A nanobody against an LprI family lysozyme inhibitor

The target is a lysozyme inhibitor of the LprI family from Pseudomonadota, possibly one domain of a larger protein. Its site is mostly helical, with an adjoining patch of strands.

Target sequence: MFAQSDKSLNQTYGELRKQLPAAQQAVLKQSQLAWIKQRDSQCAREEADGYFVNLDCAVSLTDSRLEVLKERLRECASTGCEASKLGQ

Starting nanobody: QVQLVESGGGLVQAGGSLRLSCAASGSIDYILRMGWYRQAPGKQRELVAAIYSAGFATYADSVKGRFTISRDNAKNTVYLQMNSLKPGDTAVYYCNLLAFSVSSLEDYWGQGTQVTVSS

This is the structural model for those sequences.
């Protein structure tokens, strides 16, 4: 479940990156890193007896992010890549 | 550029243990996943274990309970502790890293290390 969502997200990130000039690639990367850290902070916790991940949380957030990146990719193919939205 | 250096493979009797190590070096911004794949002669490469940036680990069903993946983030190193080894575990084991290099999100692969389990 999570592995498949993660794979789809990373593939879509790569496709979107290829549509962008270098300055926008940097913006996209920083937003993706910020999102990954937020997902991990929200869905994972460290306990005395281990490190725990809420898989439903991780899958849900990852699938939602995938849809955001798919929307950016559709924009690039139609009206053009919107630089101001890549930071979101 | 990223380099992966694997170590710890070898020949072991069934029931024995080995510990694989993989150290990553080079221009690494952020590691999303570290893992191990294996490939036996005539078979496709298969995932053995992976550990994600969130600390979550996944395992192939065939190794659950016998293998443990762990990492040392300060050293960009991933380990695979392999216990209760079986002849069917014989394969070349490849380290894999999914990481940002500048803005590109790339898979990086080691050269592989041979693990041979004798009956």

Residues are numbered sequentially along each chain, not by an antibody convention. All structures and outcomes here are computational predictions, judged at the interface rather than measured. Each mutant is compared with its parent, the best design so far, which stays in place unless a mutant outranks it.

L98I+S103A, in CDR3, ranks far lower than the starting design. In the parent, L98 only grazes target N10, while S103 hydrogen bonds to target Y13, R17 and Q25. The mutant cannot be placed reliably. Alanine lacks the serine hydroxyl, which may leave this polar patch short of a partner, but the two mutations cannot be separated.

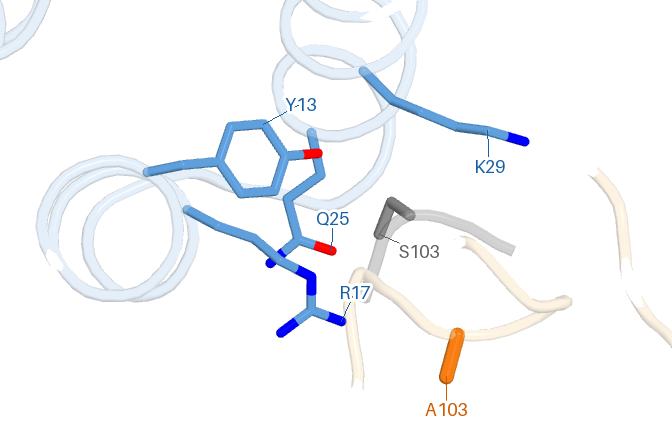
S103A laid onto the parent's pose near target Y13, R17, Q25 and K29, with the old side chain gray, the new one orange and target residues blue. Throughout, dashed lines are the polar contacts of just the one model drawn; the description keeps to bonds found in a majority of the models.

Y30N+Y52E is predicted to bind far more weakly. Y30 of CDR1 lies against target L33 and K37, and Y52 of CDR2 meets target F2. No dependable binding mode emerges once both rings give way to smaller polar groups, plausibly because these cover greasy surfaces poorly.

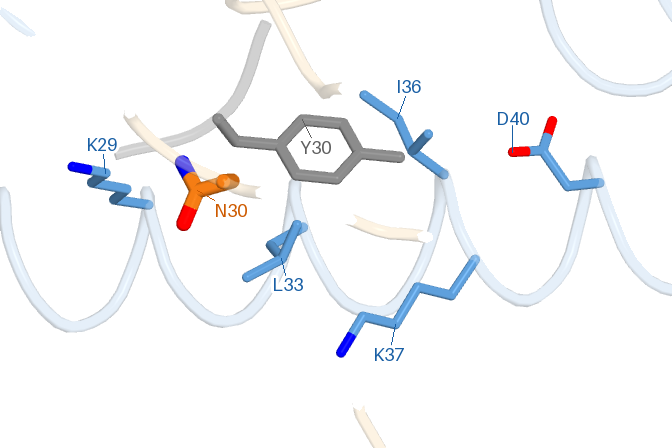
Y30N beside target K29, L33, I36, K37 and D40.

With F100M+S103G, predicted affinity falls sharply. F100 of CDR3 sits among target Y13, K29, Q32 and L33. Methionine is hydrophobic but has no rigid, flat face, and glycine removes the hydroxyl at 103 while loosening the loop. Either could explain why the mutant's placement is uncertain.

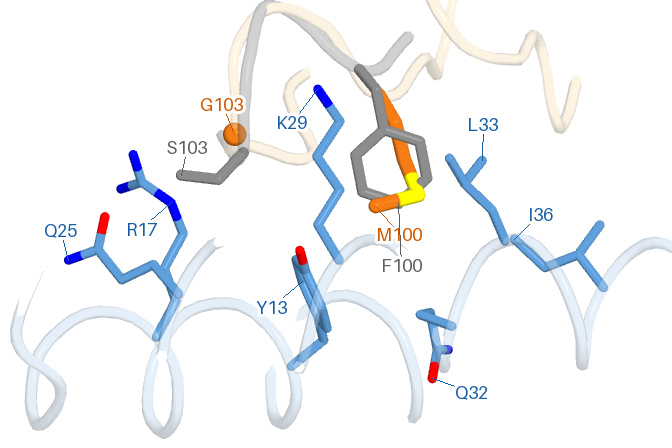
F100M+S103G with target Y13, R17, Q25, K29, Q32, L33 and I36.

L32Y+Y52F ranks lower. In the parent, L32 of CDR1 touches target I36. Y32 instead reaches target F2 and D6 and hydrogen bonds to R39, while binder residue 52 moves from F2 to I36. The nanobody shifts, and its S103 loses hydrogen bonds to target Y13, R17 and Q25. The local gain seems not to repay the disturbance elsewhere.

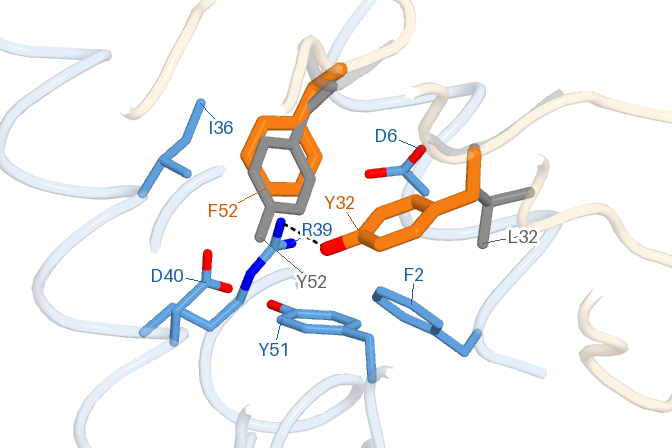
L32Y+Y52F near target F2, D6, I36, R39, D40 and Y51, with the old binder laid onto the new pose.

D29Q+L32V makes the modelled interaction much weaker. Glutamine cannot keep the salt bridge between binder D29 and target K29, and valine has less reach than leucine toward target I36. Both are plausible costs, though the mutant's position is too doubtful to tell.

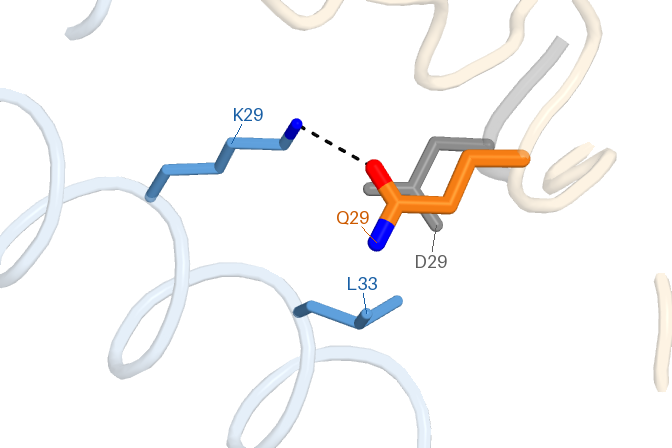
D29Q beside target K29 and L33.

F100Y+V102L ranks far lower. Tyrosine adds a hydroxyl to a ring closely surrounded by the target's helices, and leucine enlarges a CDR3 residue whose backbone hydrogen bonds to target K29. Crowding is possible, but there is no trustworthy complex to confirm it.

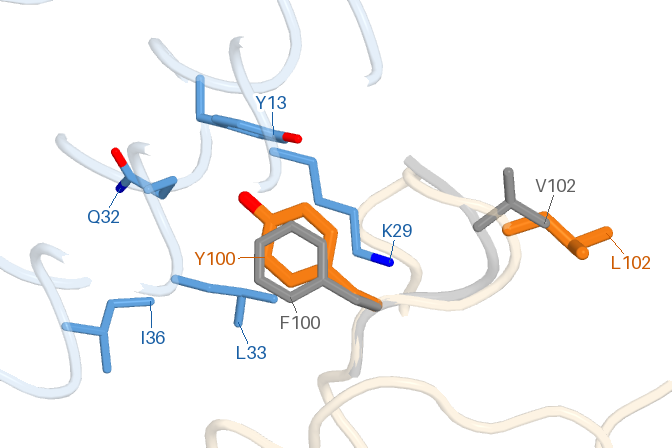
F100Y+V102L laid onto the parent's pose, with target Y13, K29, Q32, L33 and I36.

A54H+L98Q leaves predicted affinity about the same. In CDR2, A54 touches target D40 and makes a backbone hydrogen bond to Y51. Histidine gives up that bond and contacts target F2, D40 and V53, while binder F56 loses touch with F2, so gains and losses may cancel. Q98 stays at the margin, near target D6 and N10.

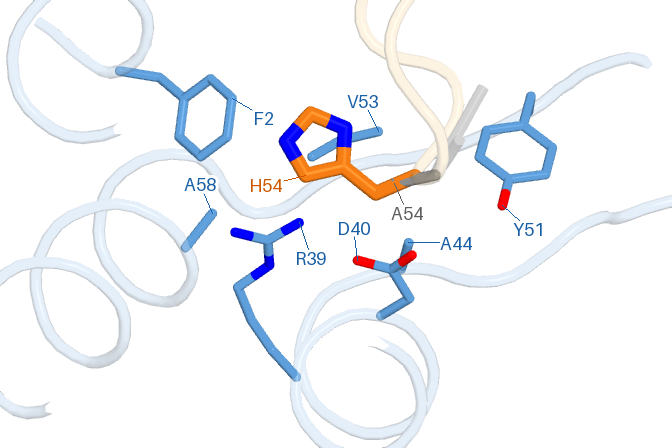
A54H among target F2, R39, D40, A44, Y51, V53 and A58.

For F100V+L105I, the modelled interaction gets far weaker. Valine is much smaller than the ring it replaces, and isoleucine moves the branch point of the CDR3 side chain resting against target N10 and Y13. The mutant finds no convincing fit, perhaps because both mutations disturb the packing around Y13.

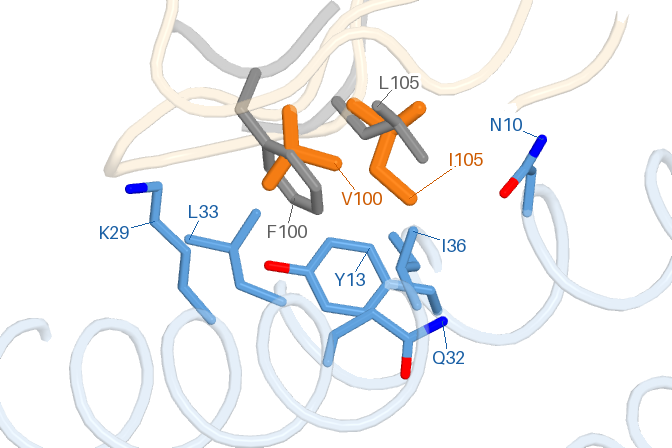
F100V+L105I with target N10, Y13, K29, Q32, L33 and I36.

F56Y+S104P ranks level with the parent. In CDR2, Y56 keeps contact with target F2 and L55 but drops V53, and in CDR3, proline presses against target R17, which serine only skimmed. The backbone bond to target K29 passes from binder V102 to S101, and S103 loses its backbone bonds to target Y13 and R17. The loop tip appears able to rearrange at little net cost.

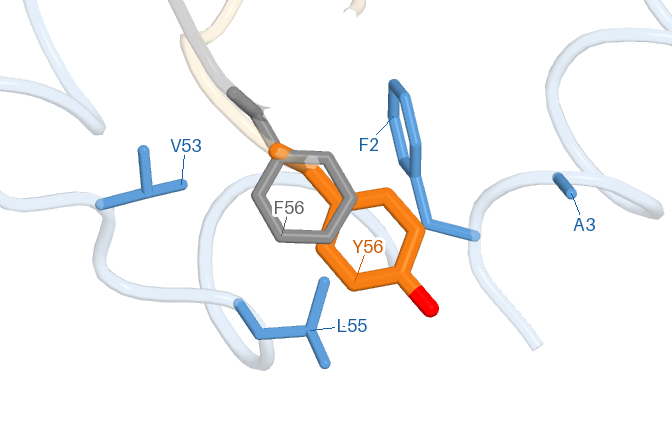
F56Y beside target F2, A3, V53 and L55.

V102Y+L105H is predicted to bind much more weakly. It puts a large ring on the residue whose backbone meets target K29, and a polar ring in place of the leucine against target N10 and Y13. Either may fit badly, but the resulting geometry is unresolved.

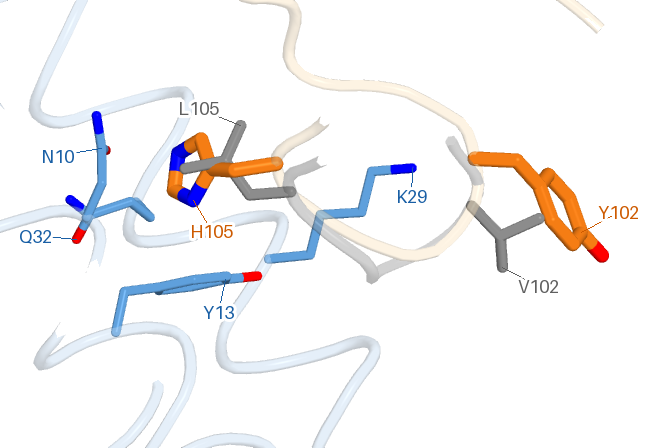
V102Y+L105H with target N10, Y13, K29 and Q32.

A54I+G55P is predicted to bind far more tightly and becomes the parent. Where alanine lay against target D40, isoleucine reaches F2, D40, C43, A44 and V53, and its backbone hydrogen bond switches from Y51 to D40. Glycine hardly met target Y51, whereas proline sits against both Y51 and V53. Binder Y52 also gains target A3, although V102 loses its bond to target K29. The pair probably fills a largely hydrophobic hollow while stiffening CDR2; neither mutation can be credited alone.

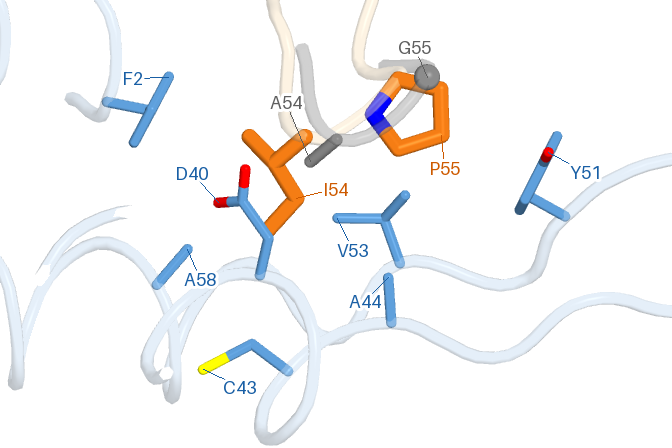
A54I+G55P among target F2, D40, C43, A44, Y51, V53 and A58.

S103D+S104D strengthens the modelled interaction and is carried forward as well. D103 surrenders the serine's hydrogen bonds and merely brushes target R17. D104 takes over the patch, forming a salt bridge with R17 and a hydrogen bond to Y13, and lying against K29. Negative charge plausibly suits this basic corner. Elsewhere, binder Y30 gains a hydrogen bond to target D40, and I54 trades target C43 and A44 for R39 and A58.

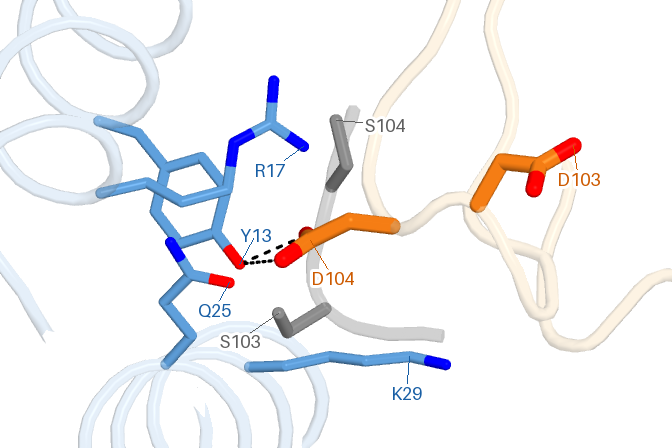
S103D+S104D near target Y13, R17, Q25 and K29, with the old binder laid onto the new pose.

With Y30E+I54L, predicted affinity falls. Glutamate keeps only target L33, losing the tyrosine's contacts with I36 and K37 and its hydrogen bond to D40, an acid likely to repel it. Leucine exchanges target R39 and A58 for F2 and C43, and binder Y52 loses target D6. The missing ring is the more obvious cost, though the change of shape at 54 may contribute.

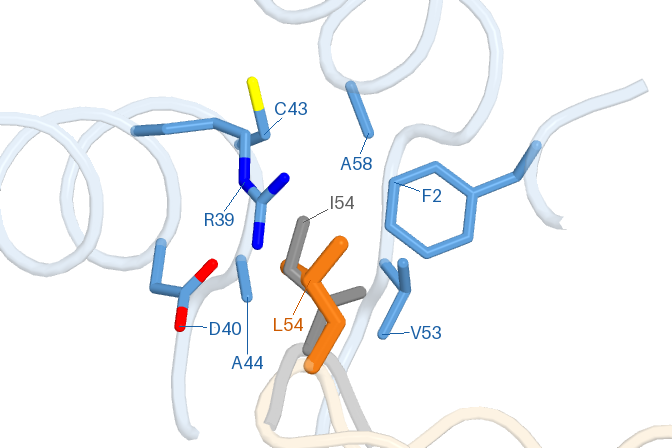
I54L among target F2, R39, D40, C43, A44, V53 and A58.

F56L+T58E makes little difference to the ranking. In this parent, F56 touches target L55; leucine meets target F2 and V53 instead, apparently an even exchange. Binder T58 has no lasting partner, and glutamate only just reaches target A3.

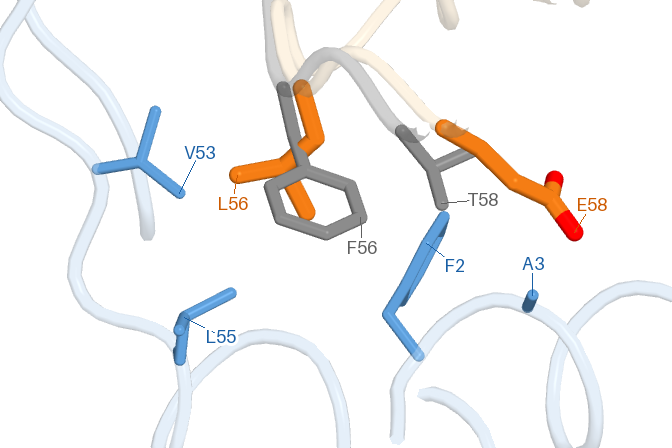
F56L+T58E with target F2, A3, V53 and L55.

After F56Y+L98V, the modelled interaction is essentially unchanged. Tyrosine rests against target L55 as phenylalanine did, and valine forfeits only a faint contact with target N10. Both positions seem peripheral.

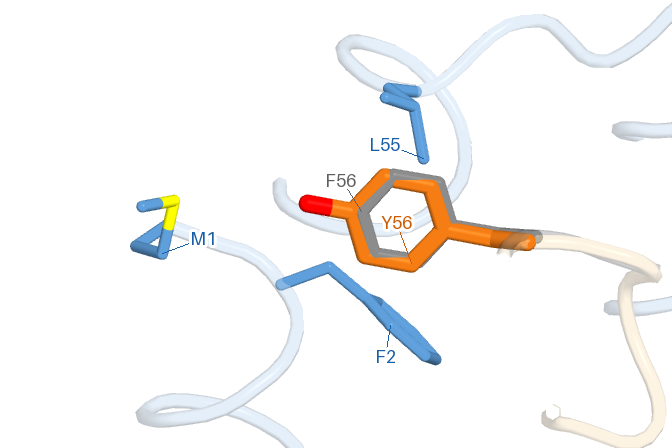
F56Y beside target M1, F2 and L55.

F100W+D103W ranks far lower. W100 keeps the phenylalanine's neighbours and adds a hydrogen bond to target Y13, while W103 leans on target A26 and K29. Binder Y30 loses its bond to target D40, and I54 returns from target R39 and A58 to C43 and A44, regaining its backbone bond to D40. These contacts do not explain so large a drop; strain from the bulky rings or the lost charge near target R17 may contribute.

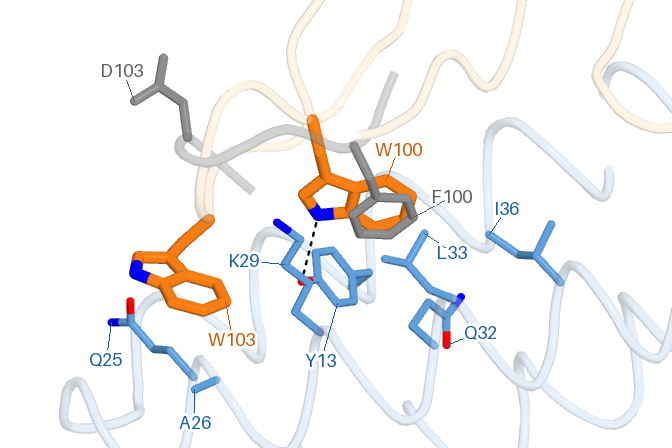
F100W+D103W with target Y13, Q25, A26, K29, Q32, L33 and I36.

The best design overall carries A54I+G55P+S103D+S104D. It ranks far above the start, and its interface is predicted with confidence.

Final nanobody: QVQLVESGGGLVQAGGSLRLSCAASGSIDYILRMGWYRQAPGKQRELVAAIYSIPFATYADSVKGRFTISRDNAKNTVYLQMNSLKPGDTAVYYCNLLAFSVDDLEDYWGQGTQVTVSS

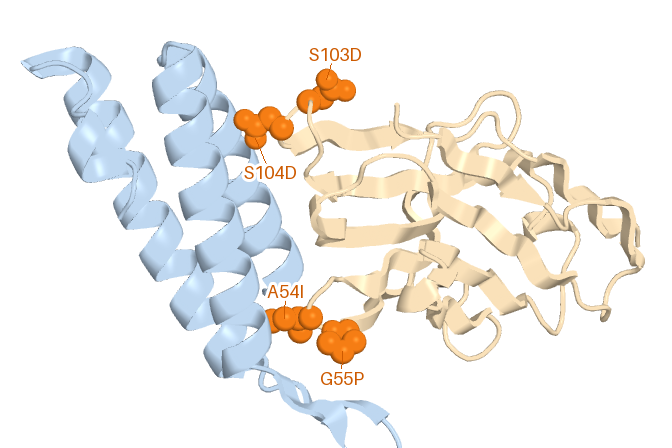
The whole final complex, with the target pale blue, the binder pale orange and side chains that differ from the start as orange spheres.

Against this target, the predictions favor hydrophobic cover of the helices and strands, with acids facing the basic residues. In CDR2, that means isoleucine at 54 and proline at 55 around target V53, with Y52 against target F2 and S53 hydrogen bonded to target D40. In CDR1, it means Y30 across target L33, I36 and K37, L32 against I36, and D29 paired with target K29. In CDR3, it means F100 amid the helices, L105 against target Y13, and aspartates at 103 and 104, the latter bridging to target R17.

Binder positions 56, 58 and 98 look more forgiving. The predictions disfavor swapping the tyrosines at 30 and 52 for smaller polar residues, resizing L32, enlarging V102, and replacing F100 or L105, even with similar side chains. Since every mutation comes with a partner, these preferences are firmer for the pairs than for any single position.